A tryptophan on a short stretch of helix is the most distinctive residue of this site, which also offers a loop leucine, two histidines and several acidic side chains. The target is the GST N-terminal domain of mouse ganglioside-induced differentiation-associated protein 1, and the binder is an antibody Fv.

The target sequence: VHLILYHWTHSFSSQKVRLVIAEKALKCEEHDVSLPLSEHNEPWFMRLNSAGEVPVLVHGENIICEATQIIDYLEQTFLDER

The starting heavy and light chains: VH: QVQLQESGPGLVKPSETLSLTCTVSGFPVTEYSWHWVRQAPGKGLEWLGVISYDGNTKYNTPFTSRLTISVDTSKNQFSLKLSSVTAADTAVYYCARLFTSTLDHWGQGTLVTVSS VL: EIVLTQSPDFQSVTPKEKVTITCRASQSVSTYLHWYQQKPDQSPKLLIKHANQLVSGIPSRFSGSGSGTDFTLTINSLEAEDAATYYCQQSLQLPLTFGQGTKLEIK

Structure prediction before any mutation:
């Protein structure tokens, strides 16, 4: 199942999620949502997260917002870790 | 499935207004920011301006007095008007979408020649 | 405004050779530097986003590197179809700006 992460490269919250993805060696399609160009306010993104914040993880039909919740989701879903 | 198409007159007389329309298919024009870029013959790409999802515009500095970008949501189109044109405005004009920090979809481009 | 300067302006190359194109920004653009390919009479096509991320569907012989002010596009084994003009472009801030372009021709 396909993982998509909407993030902004300089966001601390986004960086935490990206670290977890890398540590778990997960294949993930990353999309940089530009905060300087106000992409986080665009309607397509607001439908993913009505708070207009990054990061947002999409896994199949599941949309998970907020870094802590995303990390918990990744830890629970991908349990093949040591 | 996703297309941007420029349309408008290919020939414009000096001092007149160049007017182009970009028709968007596959995306609502209200969802993204939309950009105009041009390329003079034999030269590089030059960013002209943007219209945001909410109708706000930003223009490149040399064009602020002559350029207007607008949107028609009912036709799913956005448009460019450049007034007081000279031969220096002869170029291929492209419309493009910004998505995830990149210009990821471009129209095919339309050549506009400014000539008497 | 952020000025992007590419090098070289023009290069005539033999198929199968490695080609390197550089882009230097007048100030840091972090990783908000993208590479486009433009073939004659066509619109630009996104190849590499965010300095080093290959766009889906682009051949793996293309790669990008760099951050800050110095960036490189590499074509590891040039194919005849790669004859085109290549542009770098920054999206850190408006106005969006492009490098002047690098034209590659096949010998």
């Amino acid at each position: 199942v396909h993982l998509i992460l909407y993030h902004w490269t300089h966001s601390f919250s986004s960086q935490k999620v990206r670290l977890v993805i890398a540590e778990k060696a997960l294949k993930c399609e990353e999309h940089d949502v530009s905060l300087p160009l106000s992409e986080h306010n665009e309607p397509w993104f607001m439908r993913l997260n009505s708070a207009g914040e990054v990061p947002v993880l999409v896994h199949g039909e599941n949309i998970i917002c907020e870094a802590t919740q995303i990390i918990d989701y990744l830890e629970q879903t991908f349990l093949d870790e040591r | 499935q996703v297309q941007l198409q420029e349309s408008g007159p290919g020939l414009v007389k000096p001092s007149e207004t160049l007017s182009l329309t970009c028709t968007v298919s596959g995306f609502p024009v209200t969802e993204y920011s939309w950009h105009w870029v041009r390329q003079a013959p034999g030269k590089g790409l030059e960013w002209l301006g943007v219209i945001s999802y909410d109708g706000n515009t930003k223009y490149n500095t040399p064009f602020t007095s002559r350029l207007t970008i607008s949107v028609d949501t009912s036709k799913n189109q956005f448009s460019l008007k450049l007034s007081s044109v000279t031969a220096a405005d002869t170029a291929v004009y492209y419309c493009a979408r910004l998505f995830t920090s990149t210009l990821d979809h471009w129209g095919q481009g339309t050549l506009v020649t400014v000539s008497s | 405004e952020i000025v992007l300067t590419q090098s070289p302006d023009f290069q005539s190359v033999t198929p199968k050779e490695k080609v390197t194109i550089t882009c230097r920004a007048s100030q840091s653009v972090s990783t908000y530097l993208h590479w486009y390919q433009q073939k004659p009479d066509q619109s630009p096509k996104l190849l590499i986003k965010h300095a080093n991320q290959l766009v889906s569907g682009i051949p793996s012989r293309f790669s990008g590197s760099g951050s800050g002010t110095d960036f490189t596009l590499t074509i590891n084994s040039l194919e005849a179809e790669d004859a085109a003009t290549y542009y770098c472009q920054q999206s850190l801030q408006l106005p969006l700006t492009f490098g002047q372009g690098t034209k590659l021709e096949i010998k």

Numbering runs sequentially along each chain, and binder residues are labelled heavy or light. All structures and outcomes here are computed predictions, and none has been measured. Each design is built on, and compared with, the best one so far, called the baseline.

## Larger rings on the heavy chain

What happens with heavy p.Glu31Phe/p.Phe99Tyr/p.Thr100Tyr and light p.Lys49Arg? Heavy Glu31 forms a salt bridge with target Arg47 and hydrogen-bonds to the backbone of target Trp44, the tryptophan that heavy Phe99 leans against. Heavy Thr100 touches target His31 and bonds through its backbone to target Glu39, while light Lys49 grazes target Glu30 and His31.

The combination is predicted to weaken binding. No reliable bound structure emerges, so the loss cannot be traced to one substitution.

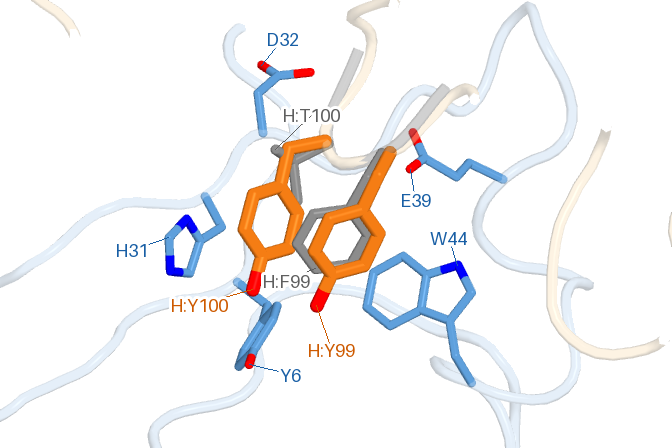
Heavy p.Phe99Tyr/p.Thr100Tyr is shown with old side chains in gray, new ones in orange, and target Tyr6, His31, Asp32, Glu39 and Trp44 in blue. Only one of the repeated predictions is pictured each time, with dashes for its possible hydrogen bonds; the description keeps to bonds found in a majority of the models.

## Isoleucine in CDR-H1

What does heavy p.Glu31Ile do alone, replacing the acid that bonds to target Arg47 and Trp44?

Predicted affinity falls slightly. The isoleucine gives up those bonds and rests against target Pro43, while heavy Ser33 gains a hydrogen bond to target Glu42. The new contacts probably repay only part of the loss.

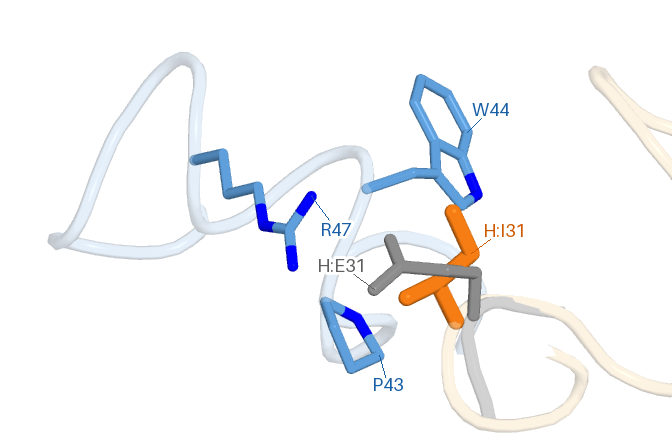
Heavy p.Glu31Ile appears beside target Pro43, Trp44 and Arg47.

## Arginine in CDR-H3

Heavy Leu98 lies against target Glu39. How does a positive charge fare there, through heavy p.Leu98Arg?

It is predicted to be neutral, and the baseline stands. The arginine forms salt bridges with target Glu39 and Glu42 and bonds to the backbone of target Leu37. However, the backbones of heavy Thr100 and Ser33 lose their hydrogen bonds to those same glutamates, so the design seems to trade one polar network for another.

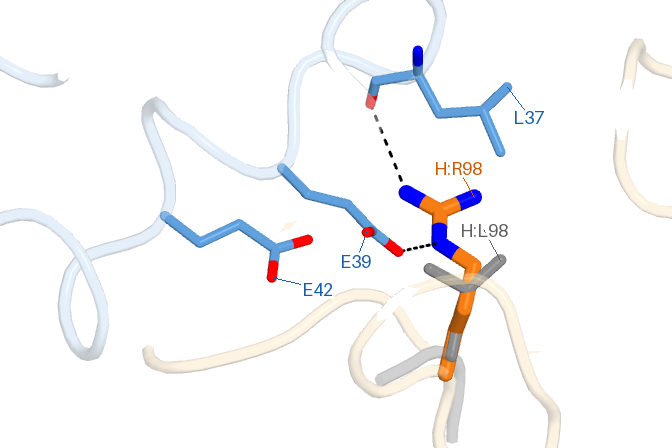
Heavy p.Leu98Arg is drawn with target Leu37, Glu39 and Glu42.

## Facing the helix

How does heavy p.Glu31His/p.Tyr53Ile fare? Heavy Glu31 holds target Arg47 and Trp44, and heavy Tyr53, in CDR-H2, lies across target Asn41, Glu42 and Pro43.

The pair is predicted to be deleterious, and its placement on the target is uncertain. Removing both a salt bridge and a broad ring may loosen the hold on this helix.

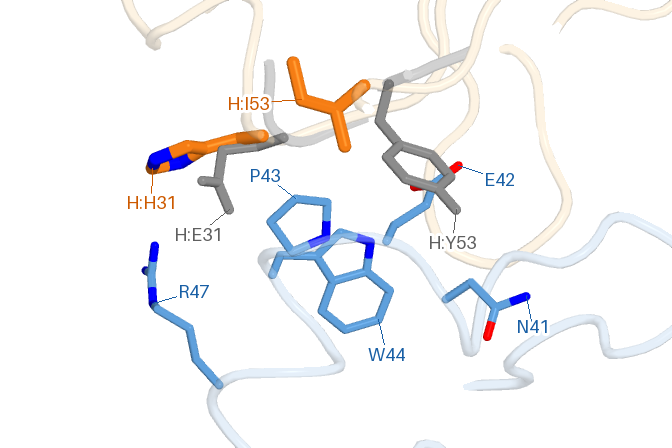
Heavy p.Glu31His/p.Tyr53Ile is shown with target Asn41, Glu42, Pro43, Trp44 and Arg47.

## Tyrosine in CDR-L1

Light Ser30 hydrogen-bonds to target His10. What changes with light p.Ser30Tyr?

Predicted affinity holds about level, and the substitution is not adopted. The ring settles against target His10, light Tyr32 joins it there, and light Leu92 reaches target Pro36. This packing appears to be worth roughly as much as the hydrogen bond it replaces.

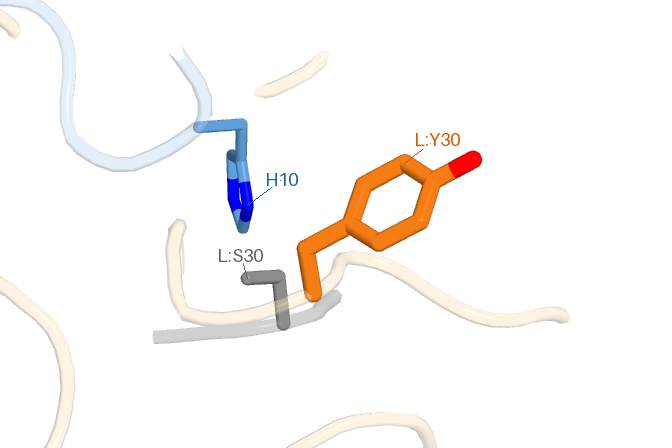
Light p.Ser30Tyr appears next to target His10.

## Across three loops

What follows from heavy p.Glu31His/p.Thr100Asn with light p.Ser30Gln/p.Tyr32Met? Heavy Glu31 engages target Trp44 and Arg47, and heavy Thr100 meets target His31 and Glu39. Light Ser30 hydrogen-bonds to target His10, and light Tyr32 to target Trp8 and Asp32.

Predicted affinity falls sharply, leaving no trustworthy complex to inspect. Disturbing polar contacts on both chains at once is a plausible cause, though no single substitution can be blamed.

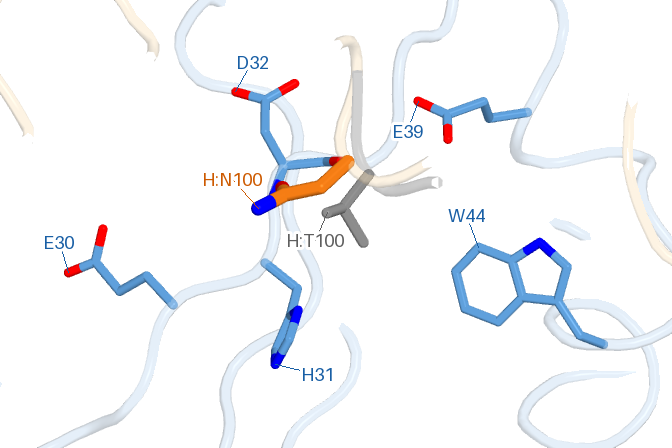
Heavy p.Thr100Asn is drawn with target Glu30, His31, Asp32, Glu39 and Trp44.

## Proline and phenylalanine

What is the effect of heavy p.Thr100Pro with light p.Leu96Phe? Heavy Thr100 touches target His31 and makes its backbone bond to target Glu39, whereas light Leu96, in CDR-L3, has no lasting contact.

The pair is predicted to be neutral, so the starting design remains the baseline. The proline nestles among target His31, Asp32, Val33 and Trp44, but it has no backbone NH, and the bond to target Glu39 disappears. Heavy Ser101 also loses a bond to target Asp32. Light Phe96 takes over target Leu37 from light Leu94. Added packing may be offsetting lost hydrogen bonds.

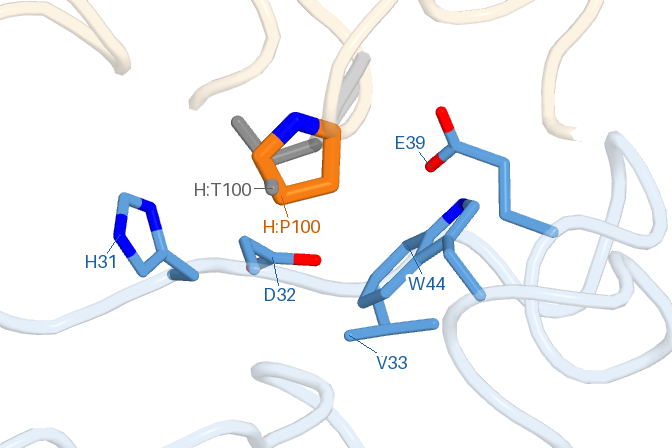
Heavy p.Thr100Pro is shown among target His31, Asp32, Val33, Glu39 and Trp44.

## Aromatics and a lysine

What about heavy p.Leu98Tyr with light p.Ser30Tyr/p.Gln53Lys/p.Leu96Phe? Heavy Leu98 contacts target Glu39, and light Ser30 bonds to target His10. Light Gln53, in CDR-L2, only brushes target Glu30, and light Leu96 has no consistent partner.

This design is predicted to strengthen binding slightly, and it becomes the baseline with all four substitutions. Light Lys53 forms a salt bridge with target Glu30, and heavy Tyr98 stays against target Glu39. Light Tyr30 covers target His10, while light Phe96 again replaces light Leu94 at target Leu37. The new charge pair is an attractive explanation, since light Tyr30 alone changes little, but this design cannot separate the contributions.

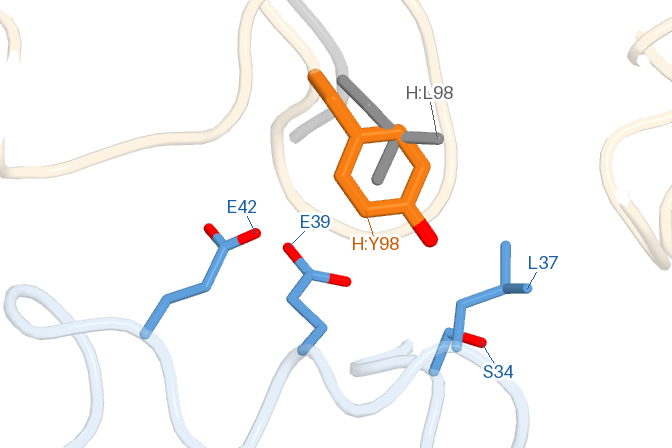
Heavy p.Leu98Tyr appears with target Ser34, Leu37, Glu39 and Glu42.

## Glutamine in CDR-H3

Heavy Thr100 now sits against target Tyr6, His31 and Trp44, with its backbone bonded to target Glu39. How does the longer side chain of heavy p.Thr100Gln fit?

It is predicted to be strongly deleterious. Of those partners, the glutamine keeps only target Trp44. The disturbance also spreads to CDR-H1, where heavy Tyr32 leaves target Trp44, and heavy Glu31 loses its bond to that residue and its contact with target Pro43. A long, flexible side chain probably fits poorly in a space that accommodates compact threonine or proline.

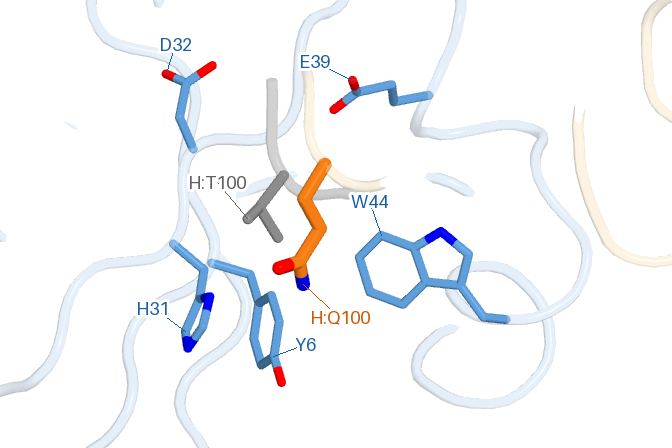
Heavy p.Thr100Gln is drawn with target Tyr6, His31, Asp32, Glu39 and Trp44.

## Branched side chains by the tryptophan

What comes of heavy p.Glu31Ile/p.Phe99Val? In this baseline, heavy Glu31 touches target Pro43 and bonds to target Trp44 and Arg47, while heavy Phe99 presses against the tryptophan.

Predicted affinity falls. Heavy Ile31 still touches target Pro43 and makes a backbone-to-backbone bond with target Trp44, but the salt bridge is gone. Heavy Val99 still reaches the tryptophan. Since the isoleucine alone costs only a little in the starting design, valine's smaller surface may add to the loss.

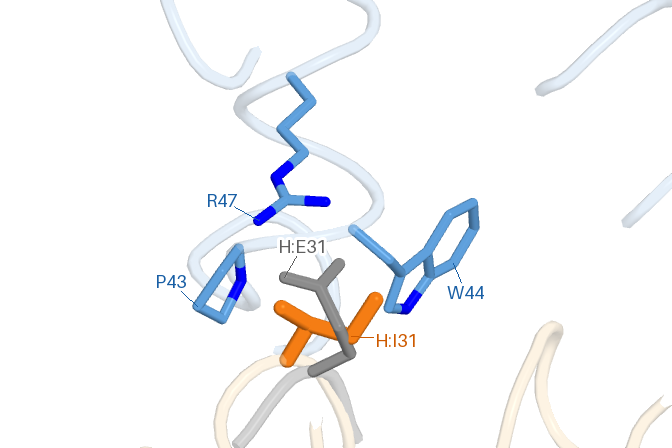
Heavy p.Glu31Ile is shown near target Pro43, Trp44 and Arg47.

## Position 52 on each chain

Neither heavy Ser52 in CDR-H2 nor light Asn52 in CDR-L2 keeps contact with the target. What do heavy p.Ser52Phe and light p.Asn52Ser do together?

They are predicted to be beneficial, and both enter the baseline. Heavy Phe52 just skims target Leu37, and light Ser52 remains unengaged. Elsewhere, light Leu94 returns to target Leu37 and heavy Thr100 gains a hydrogen bond to target His31, although heavy Ser101 loses bonds to target Ser34 and Glu39. A more hydrophobic surround for the target leucine might help, but the direct contacts explain little.

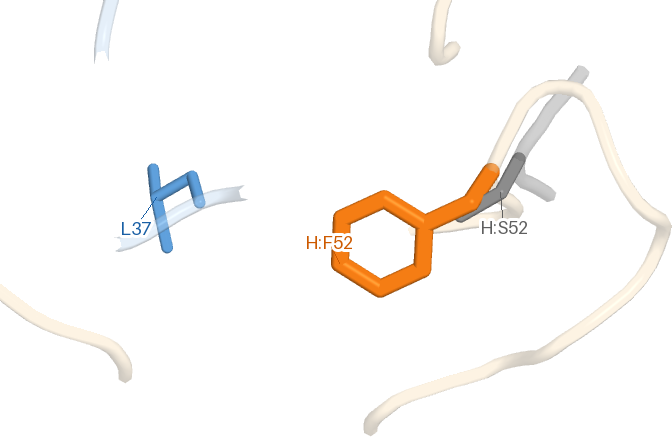
Heavy p.Ser52Phe appears with target Leu37.

## CDR-H3 and the light framework

How does heavy p.Thr100Asn fare alongside light p.Lys49Tyr? Heavy Thr100 now bonds to target His31 and Glu39 and touches target Trp44. Light Lys49 lies at the fringe of target Glu30 and His31.

The pair is predicted to weaken binding. The asparagine keeps the backbone bond to target Glu39 and adds a bond to the backbone of target Asp32, but it loses the bond to target His31 and the contact with target Trp44. Light Tyr49 finds no stable partner, and light Lys53 loses its salt bridge to target Glu30. Either substitution could be responsible.

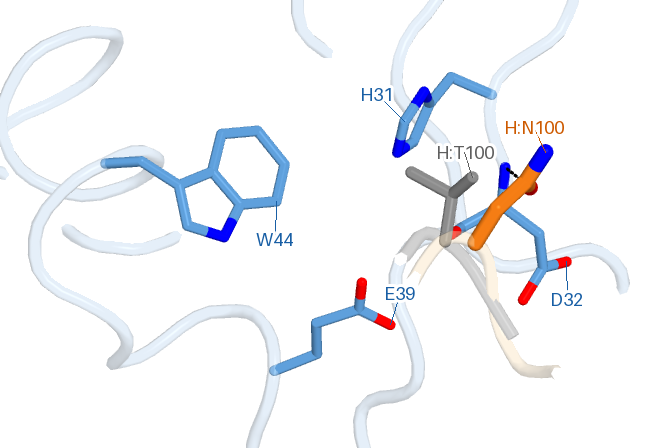
Heavy p.Thr100Asn is shown with target His31, Asp32, Glu39 and Trp44.

## Asparagine in CDR-L3

Light Leu92 has no persistent target contact in this baseline. What does light p.Leu92Asn change?

Predicted affinity rises, and the substitution joins the baseline. The asparagine does not engage the target either, and light Tyr32 loses contact with target His10, so the contacts do not explain the gain. A polar residue may simply suit this part of the loop better.

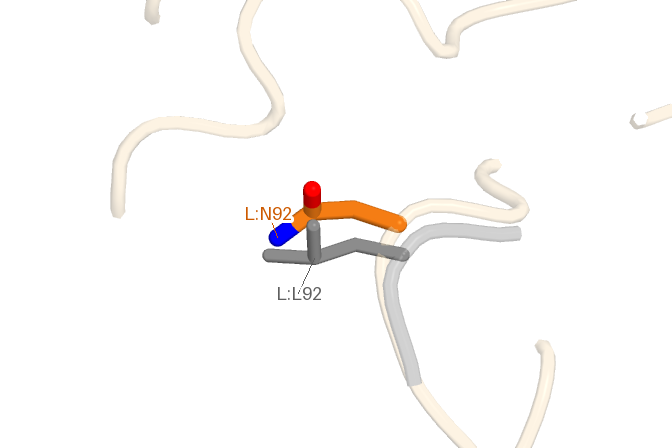
Light p.Leu92Asn is shown with no target residue near enough to draw.

## Serines and aliphatic side chains

What results from heavy p.Thr30Ser/p.Tyr98Ile with light p.Tyr30Ser/p.Asn92Leu? Heavy Thr30 grazes target Pro43, and heavy Tyr98 lies against target Leu37 and Glu39. Light Tyr30 covers target His10, while light Asn92 has no regular partner.

The design is predicted to weaken binding greatly. Heavy Ile98 and light Ser30 barely reach the residues that the tyrosines cover, and heavy Thr100 and Ser101 lose bonds to target His31 and Asp32, respectively. Contacts at heavy 30 and light 92 are unchanged. Lost aromatic packing probably matters, but the design also undoes the favorable light p.Leu92Asn.

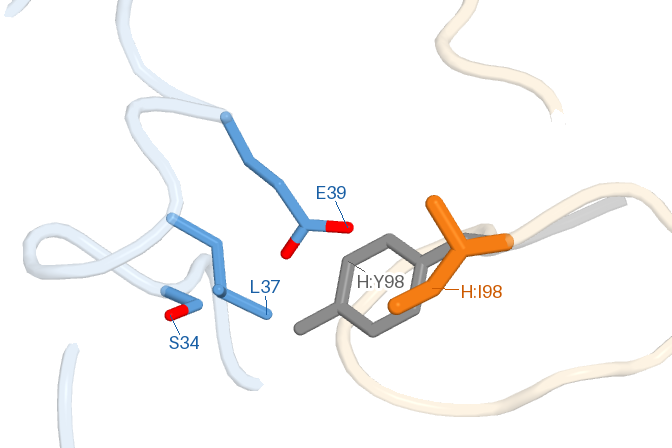
Heavy p.Tyr98Ile is drawn with target Ser34, Leu37 and Glu39.

## What this target wants

The best design overall carries heavy p.Ser52Phe/p.Leu98Tyr and light p.Ser30Tyr/p.Asn52Ser/p.Gln53Lys/p.Leu92Asn/p.Leu96Phe. It is predicted to bind far better than the starting design, with moderate confidence in the modelled interface.

Its sequence: VH: QVQLQESGPGLVKPSETLSLTCTVSGFPVTEYSWHWVRQAPGKGLEWLGVIFYDGNTKYNTPFTSRLTISVDTSKNQFSLKLSSVTAADTAVYYCARYFTSTLDHWGQGTLVTVSS VL: EIVLTQSPDFQSVTPKEKVTITCRASQSVYTYLHWYQQKPDQSPKLLIKHASKLVSGIPSRFSGSGSGTDFTLTINSLEAEDAATYYCQQSNQLPFTFGQGTKLEIK

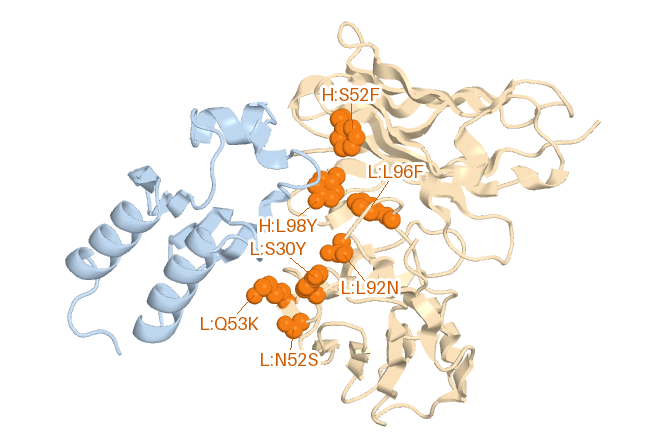
The whole final complex shows the target in pale blue and the binder in pale orange, with side chains that differ from the start as orange spheres.

At the target's helix, the predictions favor aromatic cover, with heavy Tyr32 and Phe99 against target Trp44 and heavy Tyr53 beside target Pro43. They mildly prefer an acid to isoleucine at heavy 31, opposite target Arg47. At heavy 100 they favor a compact residue such as threonine. Heavy Ser101 and light Tyr32 supply hydrogen bonds to target Asp32.

The favored design also places rings at heavy 52, heavy 98 and light 96 around target Leu37, a tyrosine at light 30 against target His10, and a lysine at light 53 near target Glu30. These gains come in groups, so individual credit is uncertain. Only asparagine at light 92 is predicted to help as a single substitution.

The predictions argue against glutamine at heavy 100 and, less directly, against asparagine there or replacing interface rings with smaller side chains. They also suggest judging a new salt bridge by what it displaces, since arginine at heavy 98 pairs with the target's acids for no predicted gain.